# Nanobody variants against a bacterial dehydratase

The target is a bacterial dehydratase: MTMTDTQTLTAGRISRTTLALFAGASGDHNPIHIDLDVAKAAGMDDVFAQGMLSMAYLARLVTEVAPQAELRTLTTRFVSITPVHAKPTCTAVVSSVEGGVTTLDLTVALEDGTVTLTGTATLASA

The starting nanobody is: EVQLVESGGGLVQPGGSLRLSCAASGFTLKRVMYIHWVRRAPGKGEELVARLAHAIGRTYYADSVKGRFTISADISKNTAYLQMNSLRVEDTAVYYCARQTPGDEPGIRRKPKDHWGQGTLVTVSS

All structures and outcomes here are computed predictions, not laboratory measurements.

## The contacts near target D5 and V115

The first design changes K to N at position 111 in CDR3, numbering sequentially along the chain. The predicted effect is neutral, so the starting sequence remains the working design. Asparagine gives up lysine's salt bridge to target D5, but keeps the backbone pairing with target T6 and adds a hydrogen bond to that backbone, which may compensate.

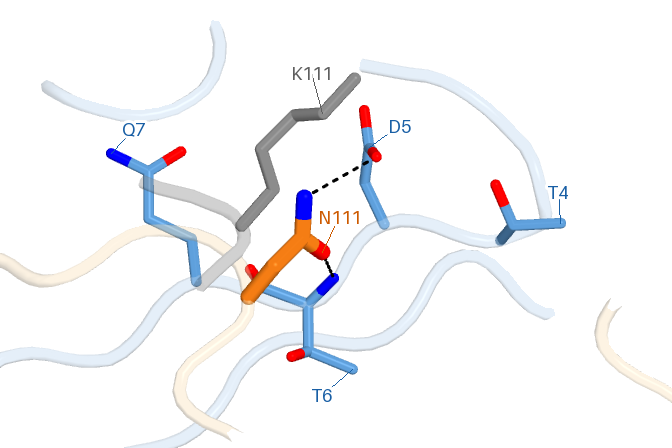
K to N at position 111, with the old side chain gray, the new one orange and target T4, D5, T6 and Q7 blue. Here and below, any dashes link polar atoms that lie close in one sampled model; the description keeps to bonds found in a majority of the models.

Combining K to N at position 111 with A to Q at position 55 is predicted to bind better. In CDR2, alanine only grazes target V115, whereas glutamine rests against it and hydrogen-bonds to the backbone of target G113. N111 now also bonds to target D5. Since N111 alone is neutral, glutamine's longer reach is the likelier cause. Both mutations enter the working design.

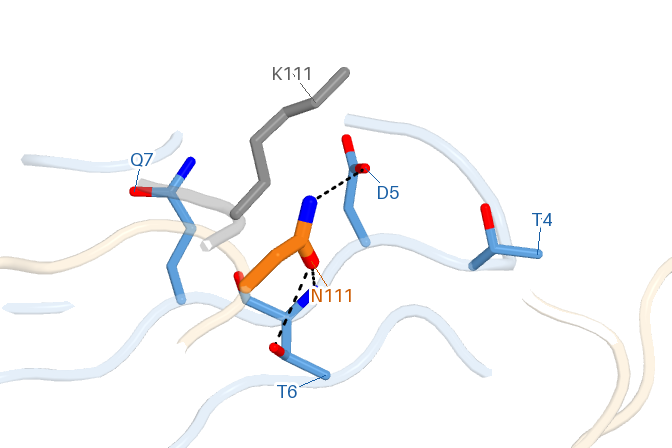
K to N at position 111 in the paired design, beside target T4 through Q7.

## CDR1 and the CDR3 strand

With R to G at position 31 and G to E at position 107, the predicted effect is strongly negative. In the working design, R31 forms a salt bridge with target D112 and a hydrogen bond with target T114, while G107 pairs backbones with target T10. The variant has no reliable modelled pose, so neither mutation can be singled out.

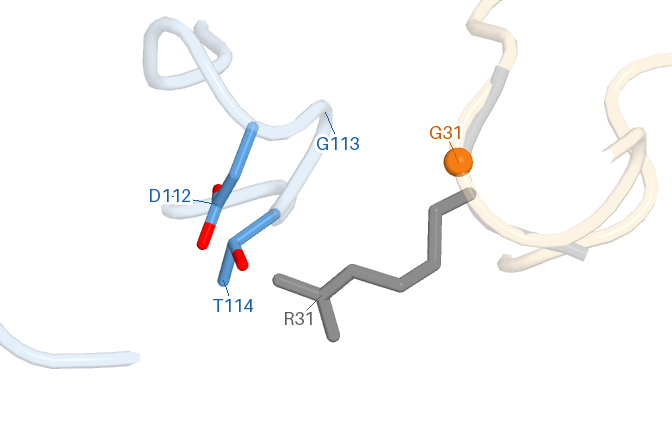
R to G at position 31, near target D112, G113 and T114.

The next design carries R to H at position 31, Y to H at position 34 and E to M at position 105, and is predicted to bind worse. The binder's Y34 lies against target T91 and V93, while its E105 hardly meets the target. Smaller histidines might cover the CDR1 sites less well, but the new contacts are uncertain.

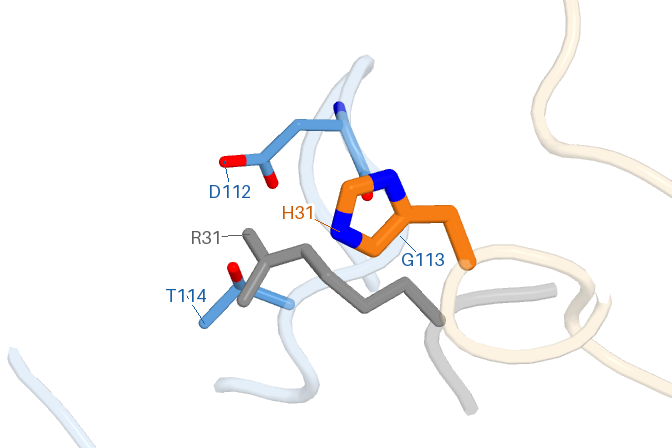
R to H at position 31, beside target D112, G113 and T114.

Changing Q to L at position 100 and I to Y at position 108 has a large negative predicted effect. Q100 only skims the target, but the binder's I108 nestles against target L9 and E64. Tyrosine may be too bulky there, although no dependable pose is available to show it.

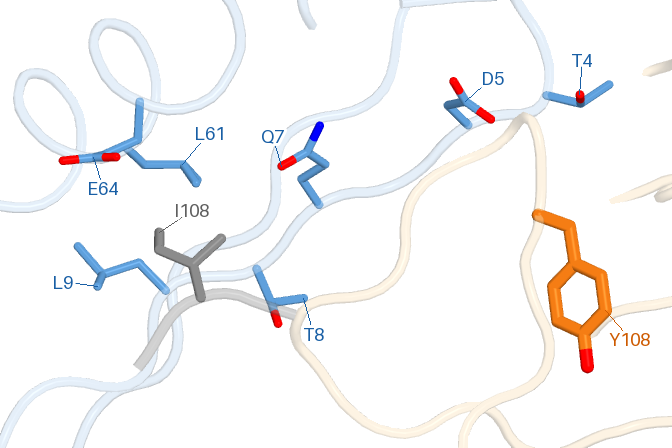
I to Y at position 108, laid onto the earlier design's pose near target L9, L61 and E64.

A design with R to S at position 31, P to I at position 102 and R to K at position 110 is predicted to bind far worse. Beforehand, the two arginines form salt bridges with target D112 and D5 respectively, and the proline touches target L110 and E111. Replacing a rigid proline could loosen CDR3, but the variant cannot be placed with confidence.

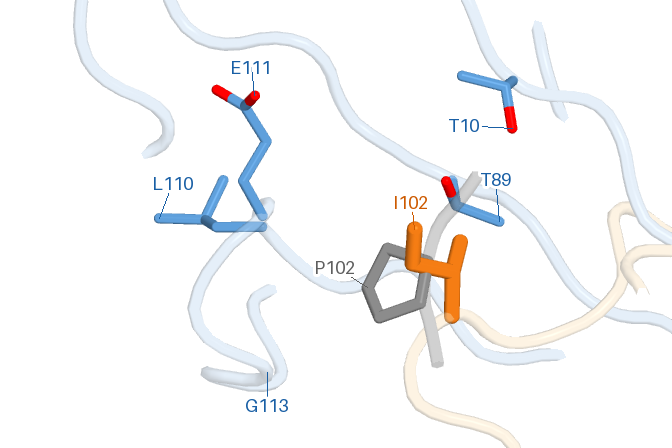
P to I at position 102, overlaid on the earlier pose beside target T89, L110 and E111.

For R to G at position 31, P to Q at position 106 and R to T at position 109, the predicted effect is again strongly negative. The working design sets P106 against target A11 and G12 and pairs the R109 backbone with target T8. Without a trustworthy new pose, the cause stays unresolved.

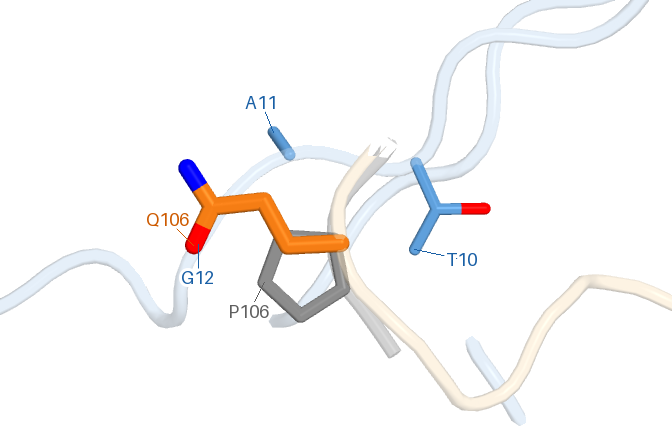
P to Q at position 106, next to target T10, A11 and G12.

Next come R to N at position 31, Q to L at position 100 and K to F at position 113. The predicted effect is positive, and all three join the working design. N31 still touches target D112, though without a salt bridge. L100 settles against target T8 and T91, which glutamine only brushes, and F113 meets target T6, where lysine has no steady contact.

Threonines offer methyl groups to nonpolar neighbors, which plausibly explains the gain. Leucine's presence here also suggests that Y108 is the problem in the earlier pair.

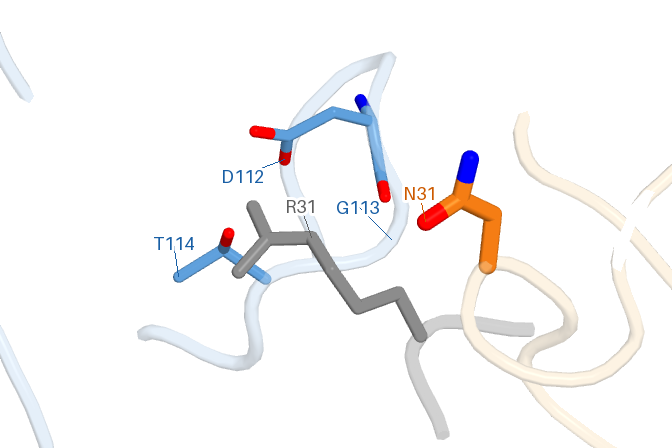
R to N at position 31, alongside target D112, G113 and T114.

Mutating D to T at position 104, G to N at position 107 and I to A at position 108 gives a design predicted to bind much worse. The original residues make backbone hydrogen bonds to target K87 and T10 and cover target L9 and E64. Alanine may underfill that last site, and losing glycine may strain the loop, but no convincing pose emerges.

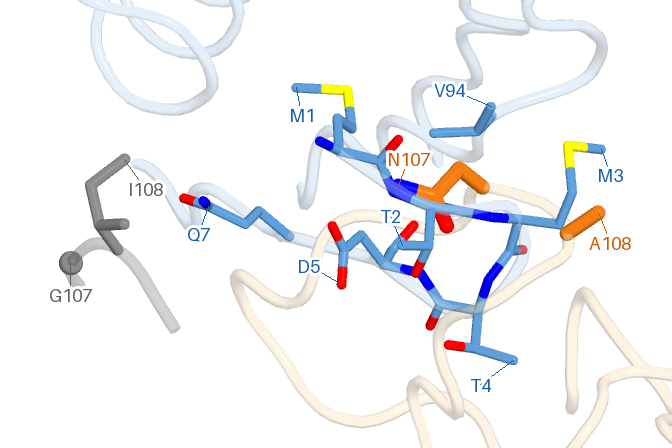
I to A at position 108 and G to N at position 107, laid onto the earlier pose, with target M3, D5, Q7 and V94.

## CDR2 and the contact with target D112

With N to I at position 31 and R to I at position 51, the predicted effect is negative. I31 keeps the contact with target D112. The binder's R51, however, hydrogen-bonds to the backbones of target M3 and V94 and lies along V93, whereas I51 just grazes V93. Isoleucine's side chain cannot donate hydrogen bonds, making this the likelier source of the loss.

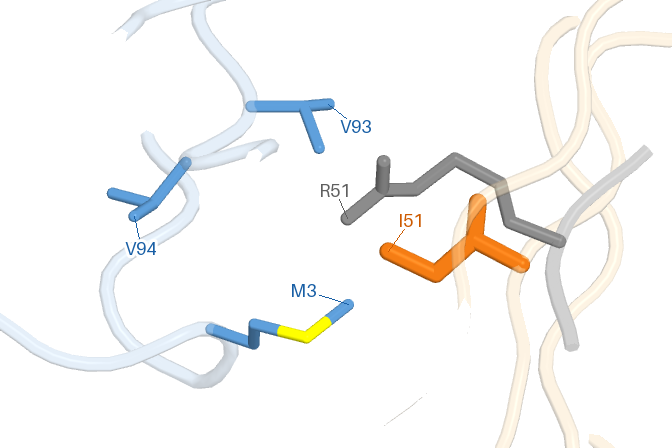
R to I at position 51, among target M3, V93 and V94.

Pairing R to S at position 51 with Q to M at position 55 is predicted to bind far worse. The new arrangement is uncertain, but serine is probably too short to bridge target M3 and V94, and methionine lacks the amide that suits glutamine to the backbone of target G113.

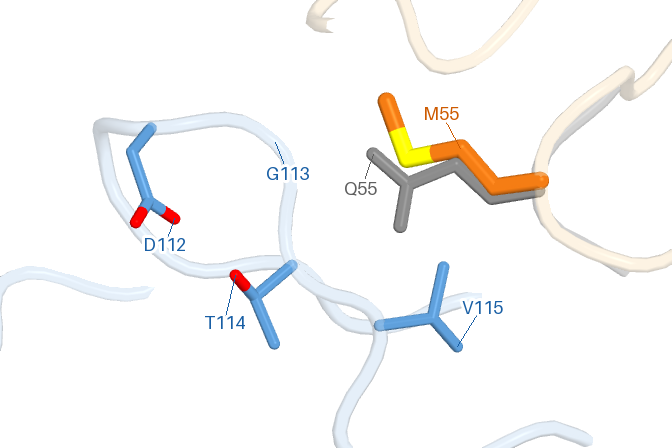
Q to M at position 55, placed on the earlier pose near target G113 and V115.

On its own, N to R at position 31 leaves predicted binding about the same, and the working design keeps N31. Both residues touch target D112, and arginine's added hydrogen bond to the backbone of target E111 brings no evident benefit. The earlier three-mutation gain therefore probably comes from L100, F113 or both.

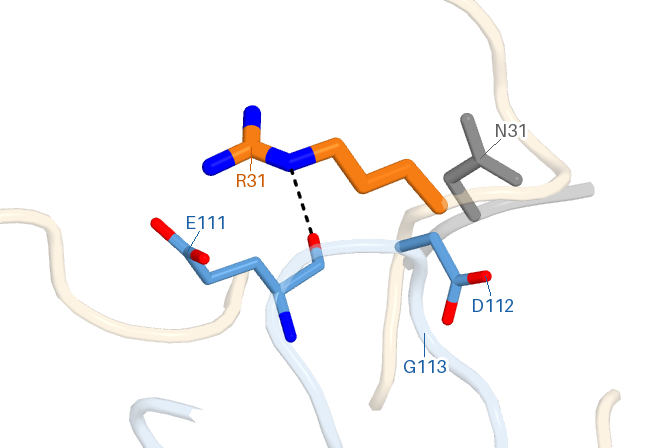
N to R at position 31, facing target E111, D112 and G113.

## The CDR3 turn near target T89

The predicted effect of R to L at position 58 with G to I at position 103 is strongly negative. Position 58 makes little contact either way. The backbone of binder G103 bonds to target T89, but with isoleucine the partner becomes target T10, and binder Y34 loses its bond to target T107. The added bulk seems to displace the loop.

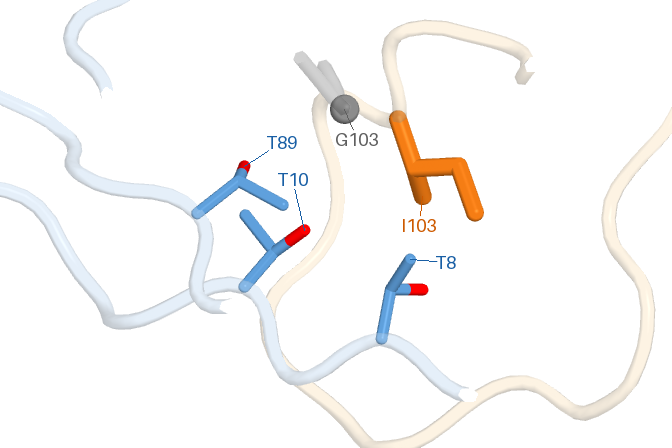
G to I at position 103, near target T8, T10 and T89.

Another design combines L to D at position 100, G to L at position 103 and G to H at position 107. It is predicted to bind much worse, and no reliable pose results. A charge replaces the nonpolar contact with target T8 and T91, and two backbone-bonded glycines acquire large side chains. Any of these could be responsible.

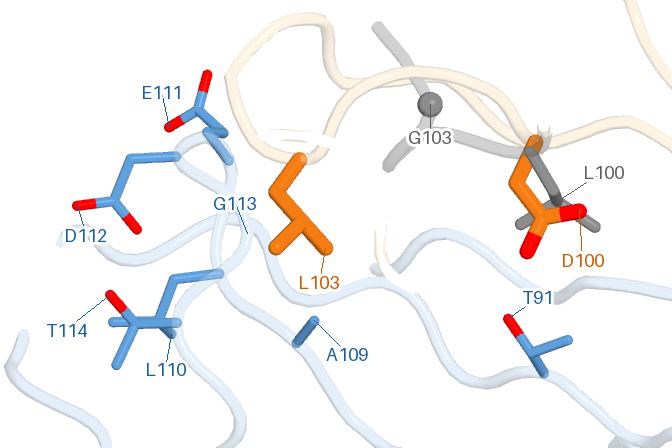
G to L at position 103 and L to D at position 100, overlaid on the earlier pose, with target T91, A109 and L110.

Changing G to A at position 103 and E to D at position 105 has a large negative predicted effect. The binder's residue 105 stays at the fringe of the interface, while A103 loses the backbone bond to target T89. Even a methyl group may be too much for this turn, although the mutation is not tested alone.

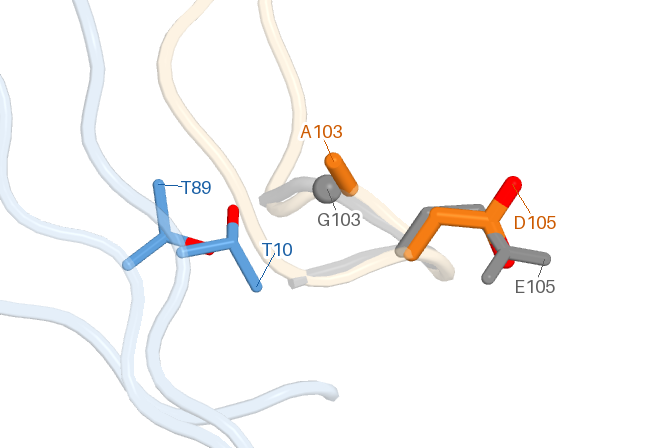
G to A at position 103 and E to D at position 105, beside target T10 and T89.

The single mutation P to H at position 102 is predicted to bind worse. Histidine keeps proline's contacts with target L110 and E111, and adds packing and a hydrogen bond at target T89. The contacts do not explain the decline; proline's restraint on the backbone may matter more.

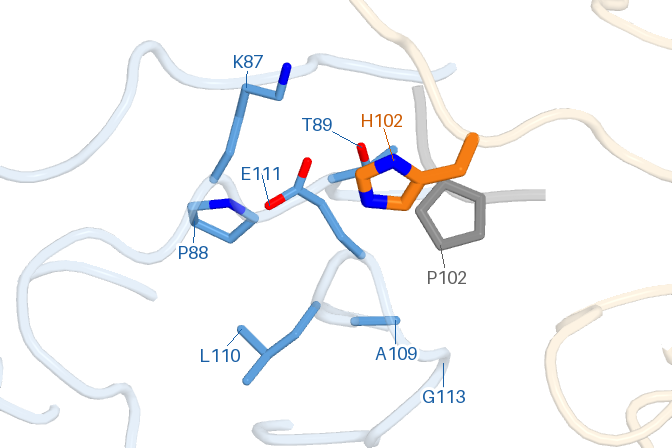
P to H at position 102, among target T89, L110 and E111.

## The surfaces around target A109 and Q7

For M to L at position 33, the predicted effect is positive, and leucine enters the working design. Methionine touches target T89 and A109, while leucine touches A109 and G113. The binder's Q55 trades its hydrogen bond to target G113 for packing, and its L100 and P102 lose contact with target T91 and L110 respectively. These shifts offer no clear explanation, though the less flexible leucine may fit at a lower cost.

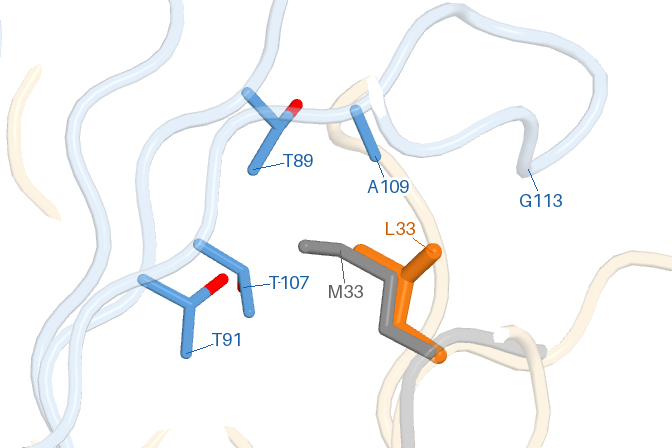
M to L at position 33, near target T89, A109 and G113.

A design with D to S at position 104, G to Y at position 107 and R to F at position 110 is predicted to bind far worse. The backbone bonds to target K87 and T10 survive. F110 lies against target D5 and Q7 but lacks arginine's hydrogen bond to Q7, and binder P106 comes away from target A11 and G12. The neighboring tyrosine may distort the loop, but its effect is not isolated.

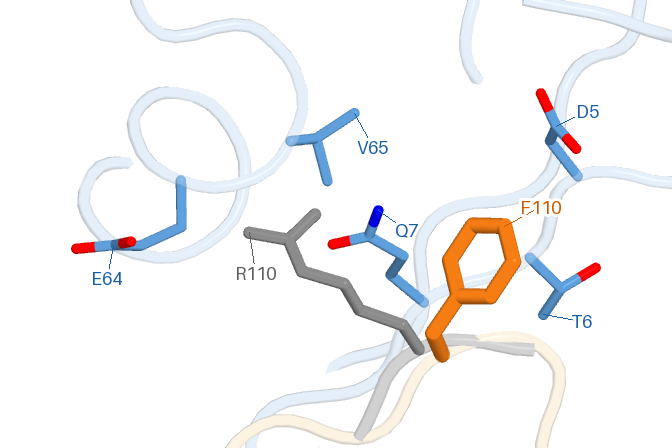
R to F at position 110, beside target D5, Q7 and E64.

## The whole interface

The best design overall is the one that adds L33, and it is predicted to bind far better than the start. It carries N31, L33, Q55, L100, N111 and F113.

Its sequence is: EVQLVESGGGLVQPGGSLRLSCAASGFTLKNVLYIHWVRRAPGKGEELVARLAHQIGRTYYADSVKGRFTISADISKNTAYLQMNSLRVEDTAVYYCARLTPGDEPGIRRNPFDHWGQGTLVTVSS

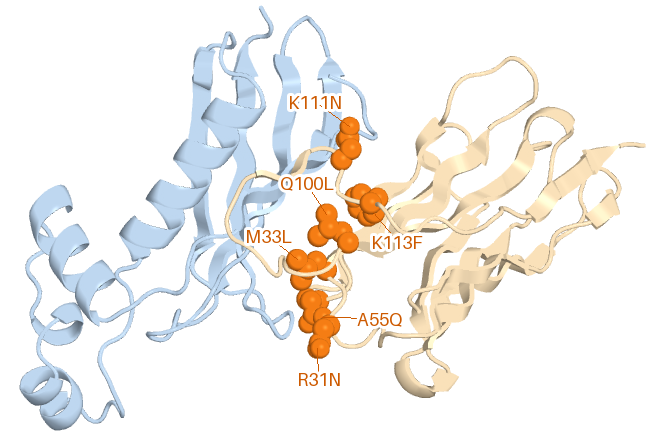
The final complex, with the target pale blue, the binder pale orange and side chains that differ from the start as orange spheres.

The predictions favor a binder whose CDR3 runs alongside the target's N-terminal strand, pairing the backbones of G107, R109 and N111 with target T10, T8 and T6. Loop shape appears central. Proline is preferred at 102, and every design that replaces G103, G107 or I108 is predicted to bind far worse, though always with other mutations present.

Around that strand, the predictions favor nonpolar side chains: leucine at binder position 33 against target A109, and leucine at 100 with phenylalanine at 113 against target T8 and T6. Y34 is worth keeping over target T91 and V93. In CDR2, long polar side chains are favored, with R51 reaching the backbones of target M3 and V94, and Q55 reaching target G113 and V115.

Salt bridges look dispensable at binder positions 31 and 111, where asparagine does about as well as a positive residue. The predictions argue against adding bulk at the CDR3 glycines, resizing I108, shortening R51, or giving up P102 for an extra contact.